Side-chain substitutions in a minibinder against a bacterial enoyl-CoA hydratase

The target was a bacterial enoyl-CoA hydratase, with the sequence: MLTFDTLAAFRAHVGQSLGTSEWVTITQDMVNDFAKATGDDQWIHVNAEMAKLSPFKTTIAHGFLTLSLAPKCMYGMYRVKSVKMGLNYGTNKVRFTSPVPTGSRVRMHAVLKEVEDQANGIKSVVEAVFELEGSAKPACVAELITLMFE

The starting design was a 72-residue minibinder: GRNYSKKEKRLLEALAEFAEVAKGKWSDETIEEALEYFLEKMEKAKSDEEIDQLIYKVEQMIIYLENRGRGY

Modelled complex:
Amino acid sequence: MLTFDTLAAFRAHVGQSLGTSEWVTITQDMVNDFAKATGDDQWIHVNAEMAKLSPFKTTIAHGFLTLSLAPKCMYGMYRVKSVKMGLNYGTNKVRFTSPVPTGSRVRMHAVLKEVEDQANGIKSVVEAVFELEGSAKPACVAELITLMFE
Amino acid sequence: GRNYSKKEKRLLEALAEFAEVAKGKWSDETIEEALEYFLEKMEKAKSDEEIDQLIYKVEQMIIYLENRGRGY
Repeated sequence: MLTFDTLAAFRAHVGQSLGTSEWVTITQDMVNDFAKATGDDQWIHVNAEMAKLSPFKTTIAHGFLTLSLAPKCMYGMYRVKSVKMGLNYGTNKVRFTSPVPTGSRVRMHAVLKEVEDQANGIKSVVEAVFELEGSAKPACVAELITLMFE
Repeated sequence: GRNYSKKEKRLLEALAEFAEVAKGKWSDETIEEALEYFLEKMEKAKSDEEIDQLIYKVEQMIIYLENRGRGY
């Protein structure tokens, strides 16, 4: 956990790592819940028998499920003590760069790319790489945009 | 080949379409394994409903291949 006392301290960290999250195991139950919640229940995610016929040889997580882990990962990685409210504002670029077999572990690496001043706060851009355990290729790469207000 | 029912002919047609759509996207080995799976299920099917379910599954695979190809 990285802790910054103020937004000024956080701004000074631009270009530097925000660390690495704990591992998250992507279970079939998680994938099934995400499929149910979103309506994306394609056989490749939820039908183990059919998924065995695919090149993946198992069910795979939704790319968006992996991306959706970002708030949980970031909450465990860094904090700015002076911030009273944070908002997940958006993303710039997202790429789902390799499949995530169900049962795999993923973790997020983050770098503070940019900070832009706002009225009573900042907008930050974080470069996120979701590492897939045992793979040289990431599961997902993204730019994550948050608003932080004092 | 044996003589095939109307429903079995429909399944065979769906499998031919699947193989054509999957060509170049999946390895030949993976395509052959999928074809063998459905042909075995067709031979063991005990009702037209079971054949209809197989047709539906093959159609889902075709839609997947045409729209995403990767399933991310």

All structures and changes in binding were computed predictions, and none was measured.

The first design, Tyr64Gln with Tyr72Lys, behaved in the prediction as a severely compromised binder beside the starting design, which remained the reference. Binder Tyr64, in helix 3, had rested against target Trp43 and Ile44, and the C-terminal Tyr72 against target Phe96, Ser98 and Pro99. The variant could not be placed reliably on the target. Flexible polar side chains probably suited these largely nonpolar patches poorly, although either substitution could have been responsible.

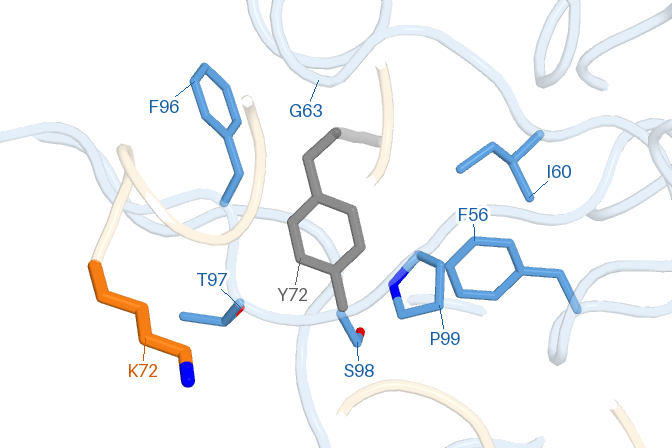
Tyr72Lys, laid onto the earlier pose, with the old side chain gray, the new one orange and target residues, including Phe96, Ser98 and Pro99, blue. The close-ups each come from a single predicted structure, whose polar contacts are dashed; the discussion ignores those that don't recur across predictions.

The Lys57Met and Met61Phe substitutions in helix 3 seemed to help predicted binding, and this design became the reference. Binder Met57 kept the lysine's contact with target Met50 and also reached Glu49, while Phe61 met the same target residues as before: Trp43, Met50 and Leu53. Fuller hydrophobic packing may have outweighed the loss of a salt bridge from binder Lys41 to target Glu49 and of a backbone hydrogen bond between binder Gln60 and target Trp43.

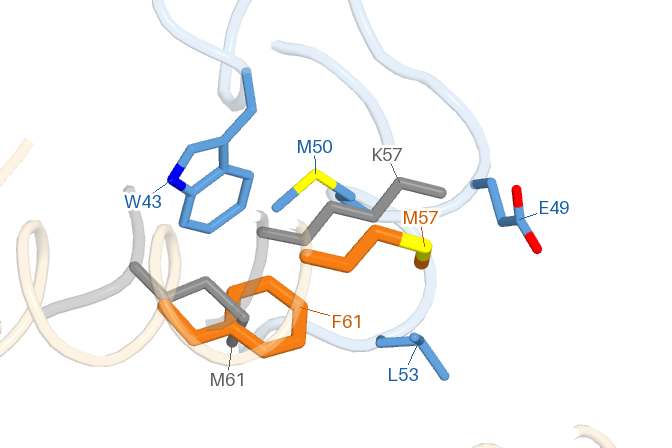
Met61Phe and Lys57Met with target Trp43, Glu49, Met50 and Leu53.

The Tyr37His and Tyr64Ile variant was predicted to be a far worse binder than the reference, and no dependable complex emerged. Binder Tyr37, in helix 2, had hydrogen-bonded to target Glu49 and lain against Leu53, while Tyr64 had covered target Trp43, Ile44 and Phe56. Both replacements were smaller and may have fallen short of these partners.

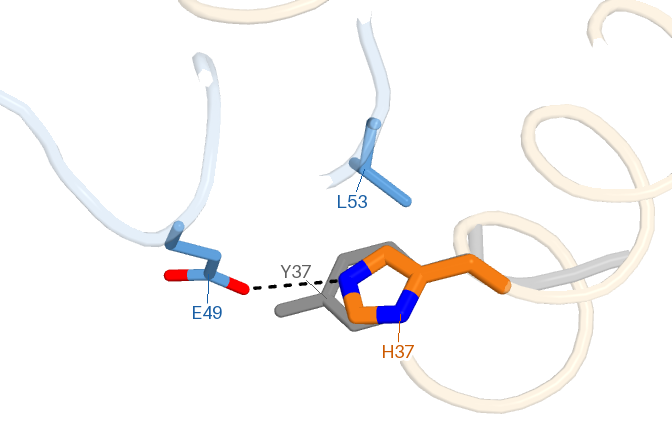
Tyr37His with target Glu49 and Leu53.

Carrying Trp26Phe, Ala34Gly and Tyr72Arg, the binder was expected to be much weaker than the reference, and its position on the target was uncertain. Binder Trp26, in a loop, had contacted target Ser54 and Pro55, Ala34 had grazed target Leu53, and Tyr72 had lain among target Phe56, Ile60, Ser98 and Pro99. A smaller ring, a helix-loosening glycine and a charge in nonpolar surroundings were all plausible causes.

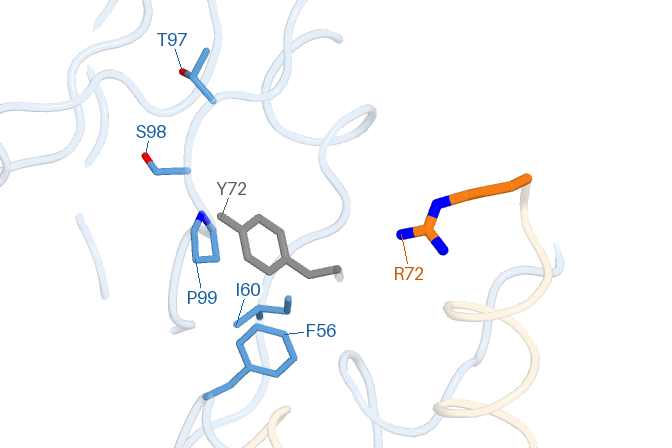
Tyr72Arg, laid onto the earlier pose, with target Phe56, Ile60, Ser98 and Pro99.

Against the reference, Phe38Tyr with Gly71Asp was computed to be weaker. Binder residue 38, in helix 2, touched target Leu53 as either ring, and loop residue 71 had no lasting partner in either design, so the contacts did not explain the decline. A hydroxyl beside a leucine, or a less flexible tail, might have carried a cost.

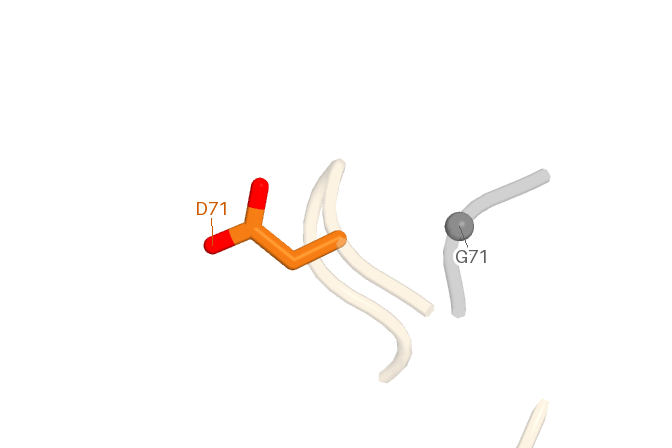
Gly71Asp, with the old binder laid onto the new pose and no target residue close enough to draw.

The design combining Tyr37Met and Tyr72Phe was modelled as a greatly compromised binder. Binder Met37 still touched target Leu53 but lost both the packing and the hydrogen bond to Glu49. Phe72 stayed with target Phe56 and Ile60 while leaving Ser98 and Pro99 for Ile44. The salt bridge from binder Lys41 to target Glu49 returned but apparently could not compensate, and this design alone did not separate the two substitutions.

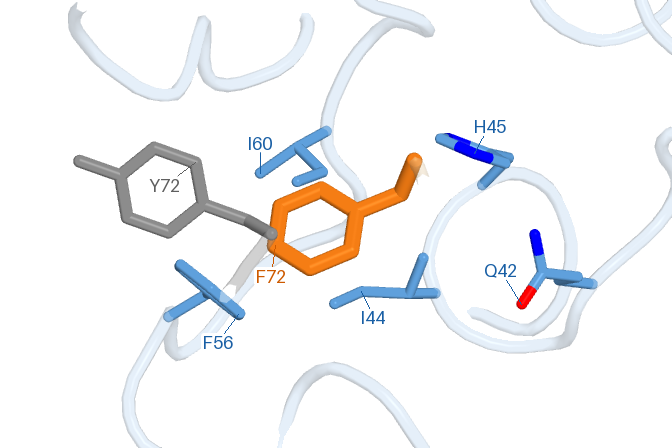
Tyr72Phe with target Ile44, Phe56 and Ile60, the old binder laid onto the new pose.

The Trp26Leu substitution, made alone, seemed to hurt predicted binding severely. The tryptophan had lain against target Ser54 and Pro55, whereas the leucine variant found no well-defined binding position. Aromatic rings stack favorably on proline, and leucine, although hydrophobic, probably could not replace the broad, flat face of the indole.

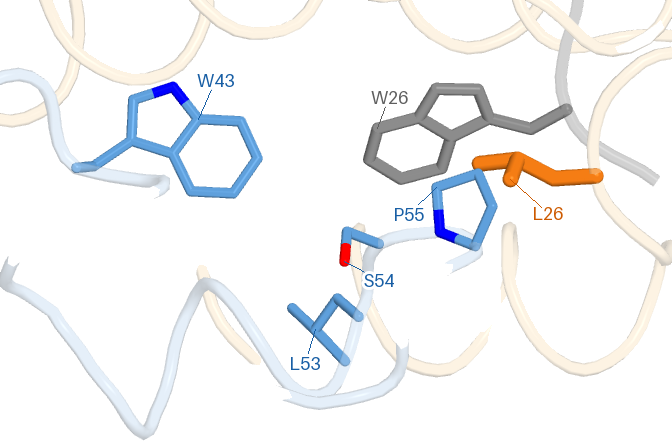
Trp26Leu with target Trp43, Leu53, Ser54 and Pro55.

The Ser47Thr variant was predicted to bind about as well as the reference and was not carried forward. Neither side chain at this binder loop position made a persistent target contact, so the added methyl group presumably left the interface undisturbed.

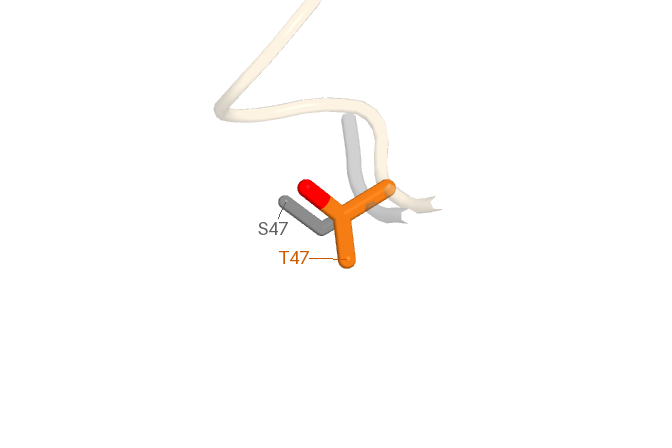
Ser47Thr, with no target residue near enough to be shown.

With Ala34Leu, Met57Arg and Tyr64Lys, the binder was expected to be far weaker than the reference, and its docking was unreliable. Binder Ala34 had only brushed target Leu53, and a leucine may have crowded that space. The other substitutions put positive charges where Met57 had met target Glu49 and Met50 and where Tyr64 had covered target Trp43, Ile44 and Phe56, plausibly disrupting nonpolar packing.

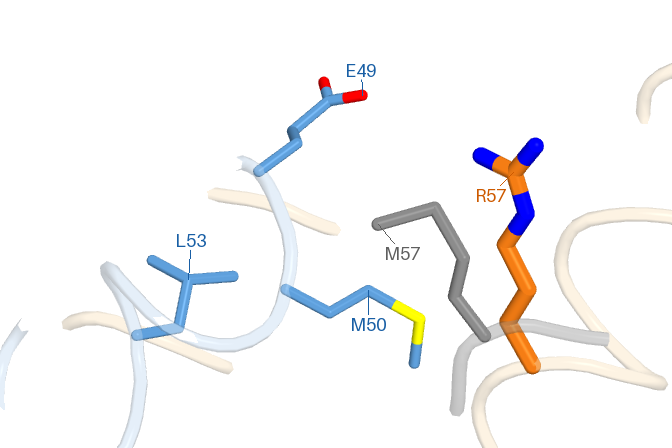
Met57Arg with target Glu49, Met50 and Leu53.

Compared with the reference, Arg68Ala was roughly equivalent in predicted binding and was not retained. Neither residue at this helix 3 position engaged the target consistently, which suggested that the arginine's length and charge were dispensable.

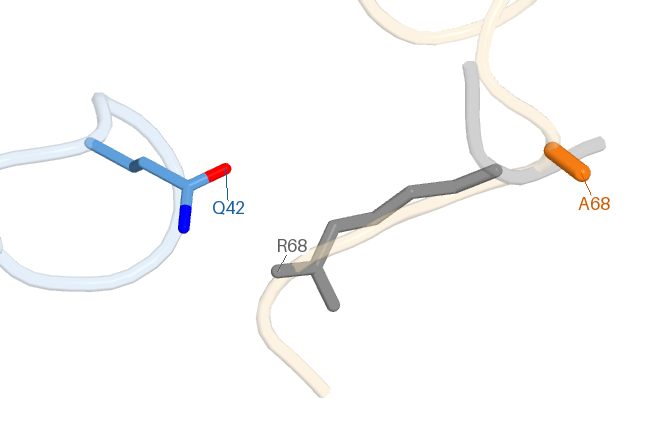
Arg68Ala with target Gln42.

The Phe61Val and Tyr64Ile variant behaved computationally as a badly compromised binder, with no trustworthy bound arrangement. Between them, the two binder rings, a turn apart on helix 3, had covered target Trp43, Ile44, Met50, Leu53 and Phe56. Hydrophobicity alone appeared insufficient, perhaps because these β-branched residues offered less surface and suited the helix less well.

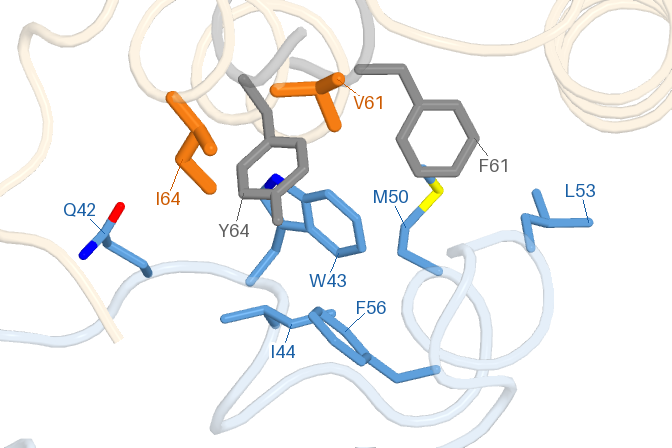
Tyr64Ile and Phe61Val with target Trp43, Ile44, Met50, Leu53 and Phe56.

Together, Trp26Phe, Phe61Trp and Tyr72Arg seemed to hurt modelled binding greatly, leaving the complex poorly defined. They shrank the binder ring on target Pro55, enlarged the one among target Trp43, Met50 and Leu53, and replaced the one beside target Pro99 with a charge. Because Trp26Phe and Tyr72Arg had already appeared together in a much weaker prediction, little could be concluded about Phe61Trp itself.

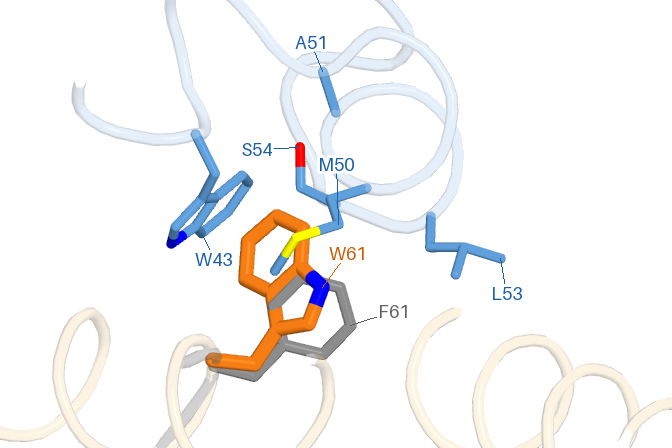
Phe61Trp, laid onto the earlier pose, with target Trp43, Met50 and Leu53.

The Tyr37Lys, Lys41His and Tyr72Asp variant was computed to bind the target far worse than the reference did, and could not be positioned with confidence. Binder Lys41 had made only glancing contact with target Glu49, so the likelier losses were Tyr37, on target Glu49 and Leu53, and Tyr72, on the patch around target Phe56 and Pro99. Any attraction between the new lysine and Glu49 was apparently insufficient.

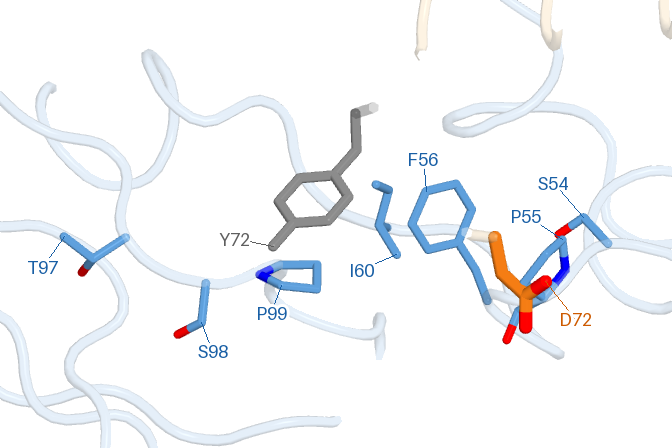
Tyr72Asp, laid onto the earlier pose, with target Phe56, Ile60, Ser98 and Pro99.

Carrying Gln53Arg, the binder was predicted to be stronger than the reference and replaced it. The glutamine, in helix 3, had no regular partner on the target, whereas the arginine formed a salt bridge with target Glu49. As this was the only substitution, the gain probably came from a longer, positively charged side chain reaching the carboxylate beside the hydrophobic patch.

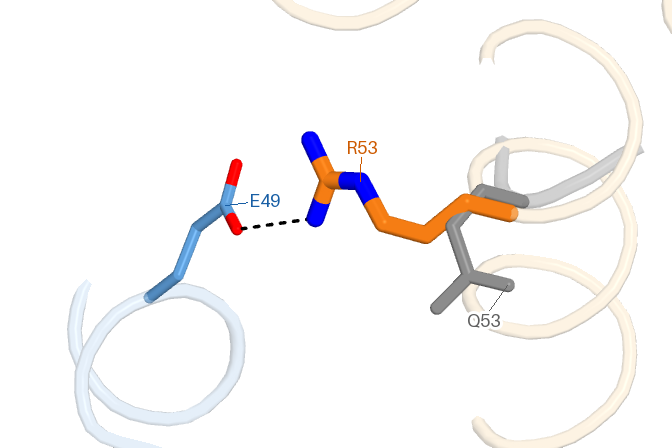
Gln53Arg with target Glu49.

Against this reference, Glu36Ala, Arg70Asn and Tyr72Phe gave stronger predicted binding, and all three were carried forward. Binder residue 36 had no stable target contact before or after, while Asn70 newly brushed target Pro55 and Phe56. Phe72 kept target Ser98 and Pro99, gave up Ile60 and a backbone hydrogen bond with Gly63, and gained Phe56 and Thr97. No substitution could be credited alone, but the tolerance of Phe72 here pointed to Tyr37Met as the likelier liability in their earlier pairing.

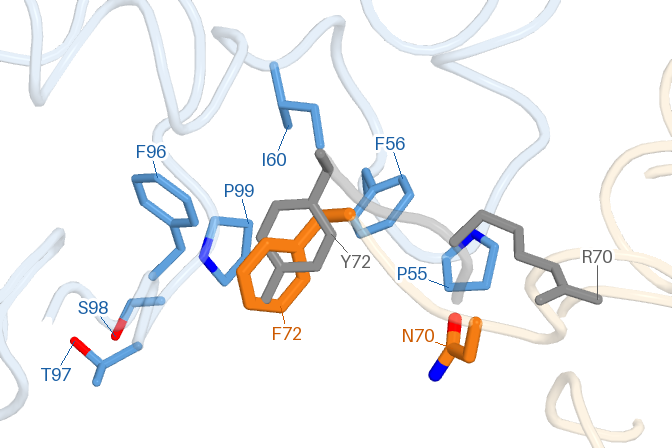
Tyr72Phe and Arg70Asn with target Pro55, Phe56, Thr97, Ser98 and Pro99.

The design with Arg53Asn, Arg68Leu and Asn70Ser behaved in the prediction as a compromised binder. Binder Asn53 lost the salt bridge to target Glu49, residues 68 and 70 lost their faint contacts with target Ile44, Pro55 and Phe56, and Phe72 slipped from target Phe56, Thr97 and Ser98. The earlier gain from Gln53Arg implicated the missing charge, though the loosened tail may also have mattered.

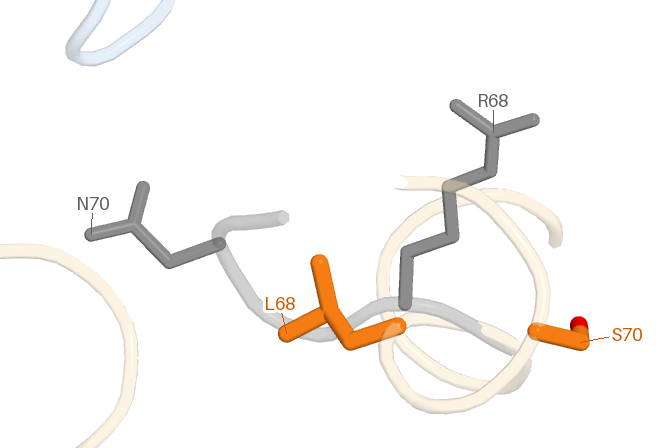
Asn70Ser and Arg68Leu, with the old binder laid onto the new pose and no target residue close enough to draw.

The Met57Gln, Phe61Met and Asn67Arg substitutions seemed to hurt predicted binding severely. Binder Gln57 kept target Met50 but lost Glu49, Met61 kept target Trp43 and Met50 but lost Leu53, and residue 67 remained without a steady partner. Target Glu49 paired with binder Lys41 instead of Arg53, and binder Thr30 lost its contacts with target Ser54 and Lys57. Thinner packing along helix 3 was a plausible cause, consistent with the earlier gain at binder positions 57 and 61.

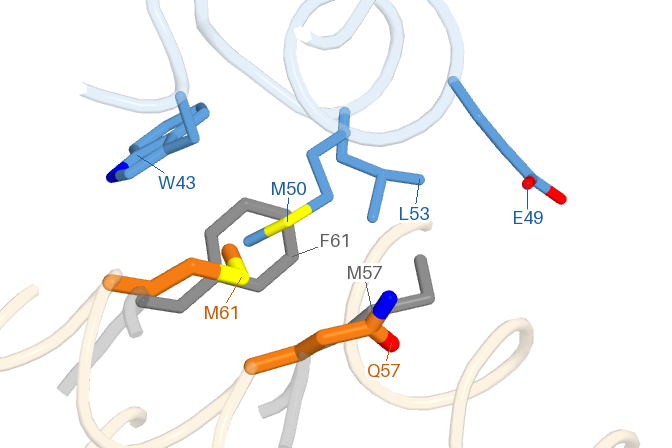
Phe61Met and Met57Gln with target Trp43, Glu49, Met50 and Leu53.

The best design overall thus carried Glu36Ala, Gln53Arg, Lys57Met, Met61Phe, Arg70Asn and Tyr72Phe. It was predicted to bind far better than the starting design, through a confidently modelled interface, and had the sequence: GRNYSKKEKRLLEALAEFAEVAKGKWSDETIEEALAYFLEKMEKAKSDEEIDRLIYMVEQFIIYLENRGNGF

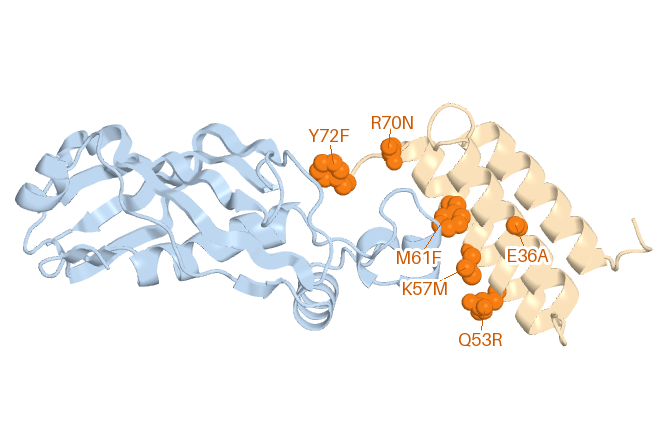
The whole final complex, with the target pale blue, the binder pale orange and side chains that differ from the start as orange spheres.

Taken together, the predictions favored aromatic side chains across the target's nonpolar surface: binder Trp26 on target Trp43, Ser54 and Pro55; Phe38 on Leu53; Phe61 on Trp43, Met50 and Leu53; Tyr64 on Trp43 and Ile44; and phenylalanine or tyrosine at position 72 on Ser98 and Pro99. Binder Met57 extended this packing over target Met50. Target Glu49 was best served by a hydrogen bond from binder Tyr37 and a salt bridge from Arg53, while binder Thr30 and Glu33, never varied, supplied polar partners for target Lys57.

The predictions disfavored exchanging the interface rings for charged, polar or smaller aliphatic side chains, and were indifferent to the single substitutions at binder positions 47 and 68, which lacked steady contacts. The evidence was most direct for Trp26 and Arg53, each tested by a single substitution, whereas the other preferences were inferred from combinations.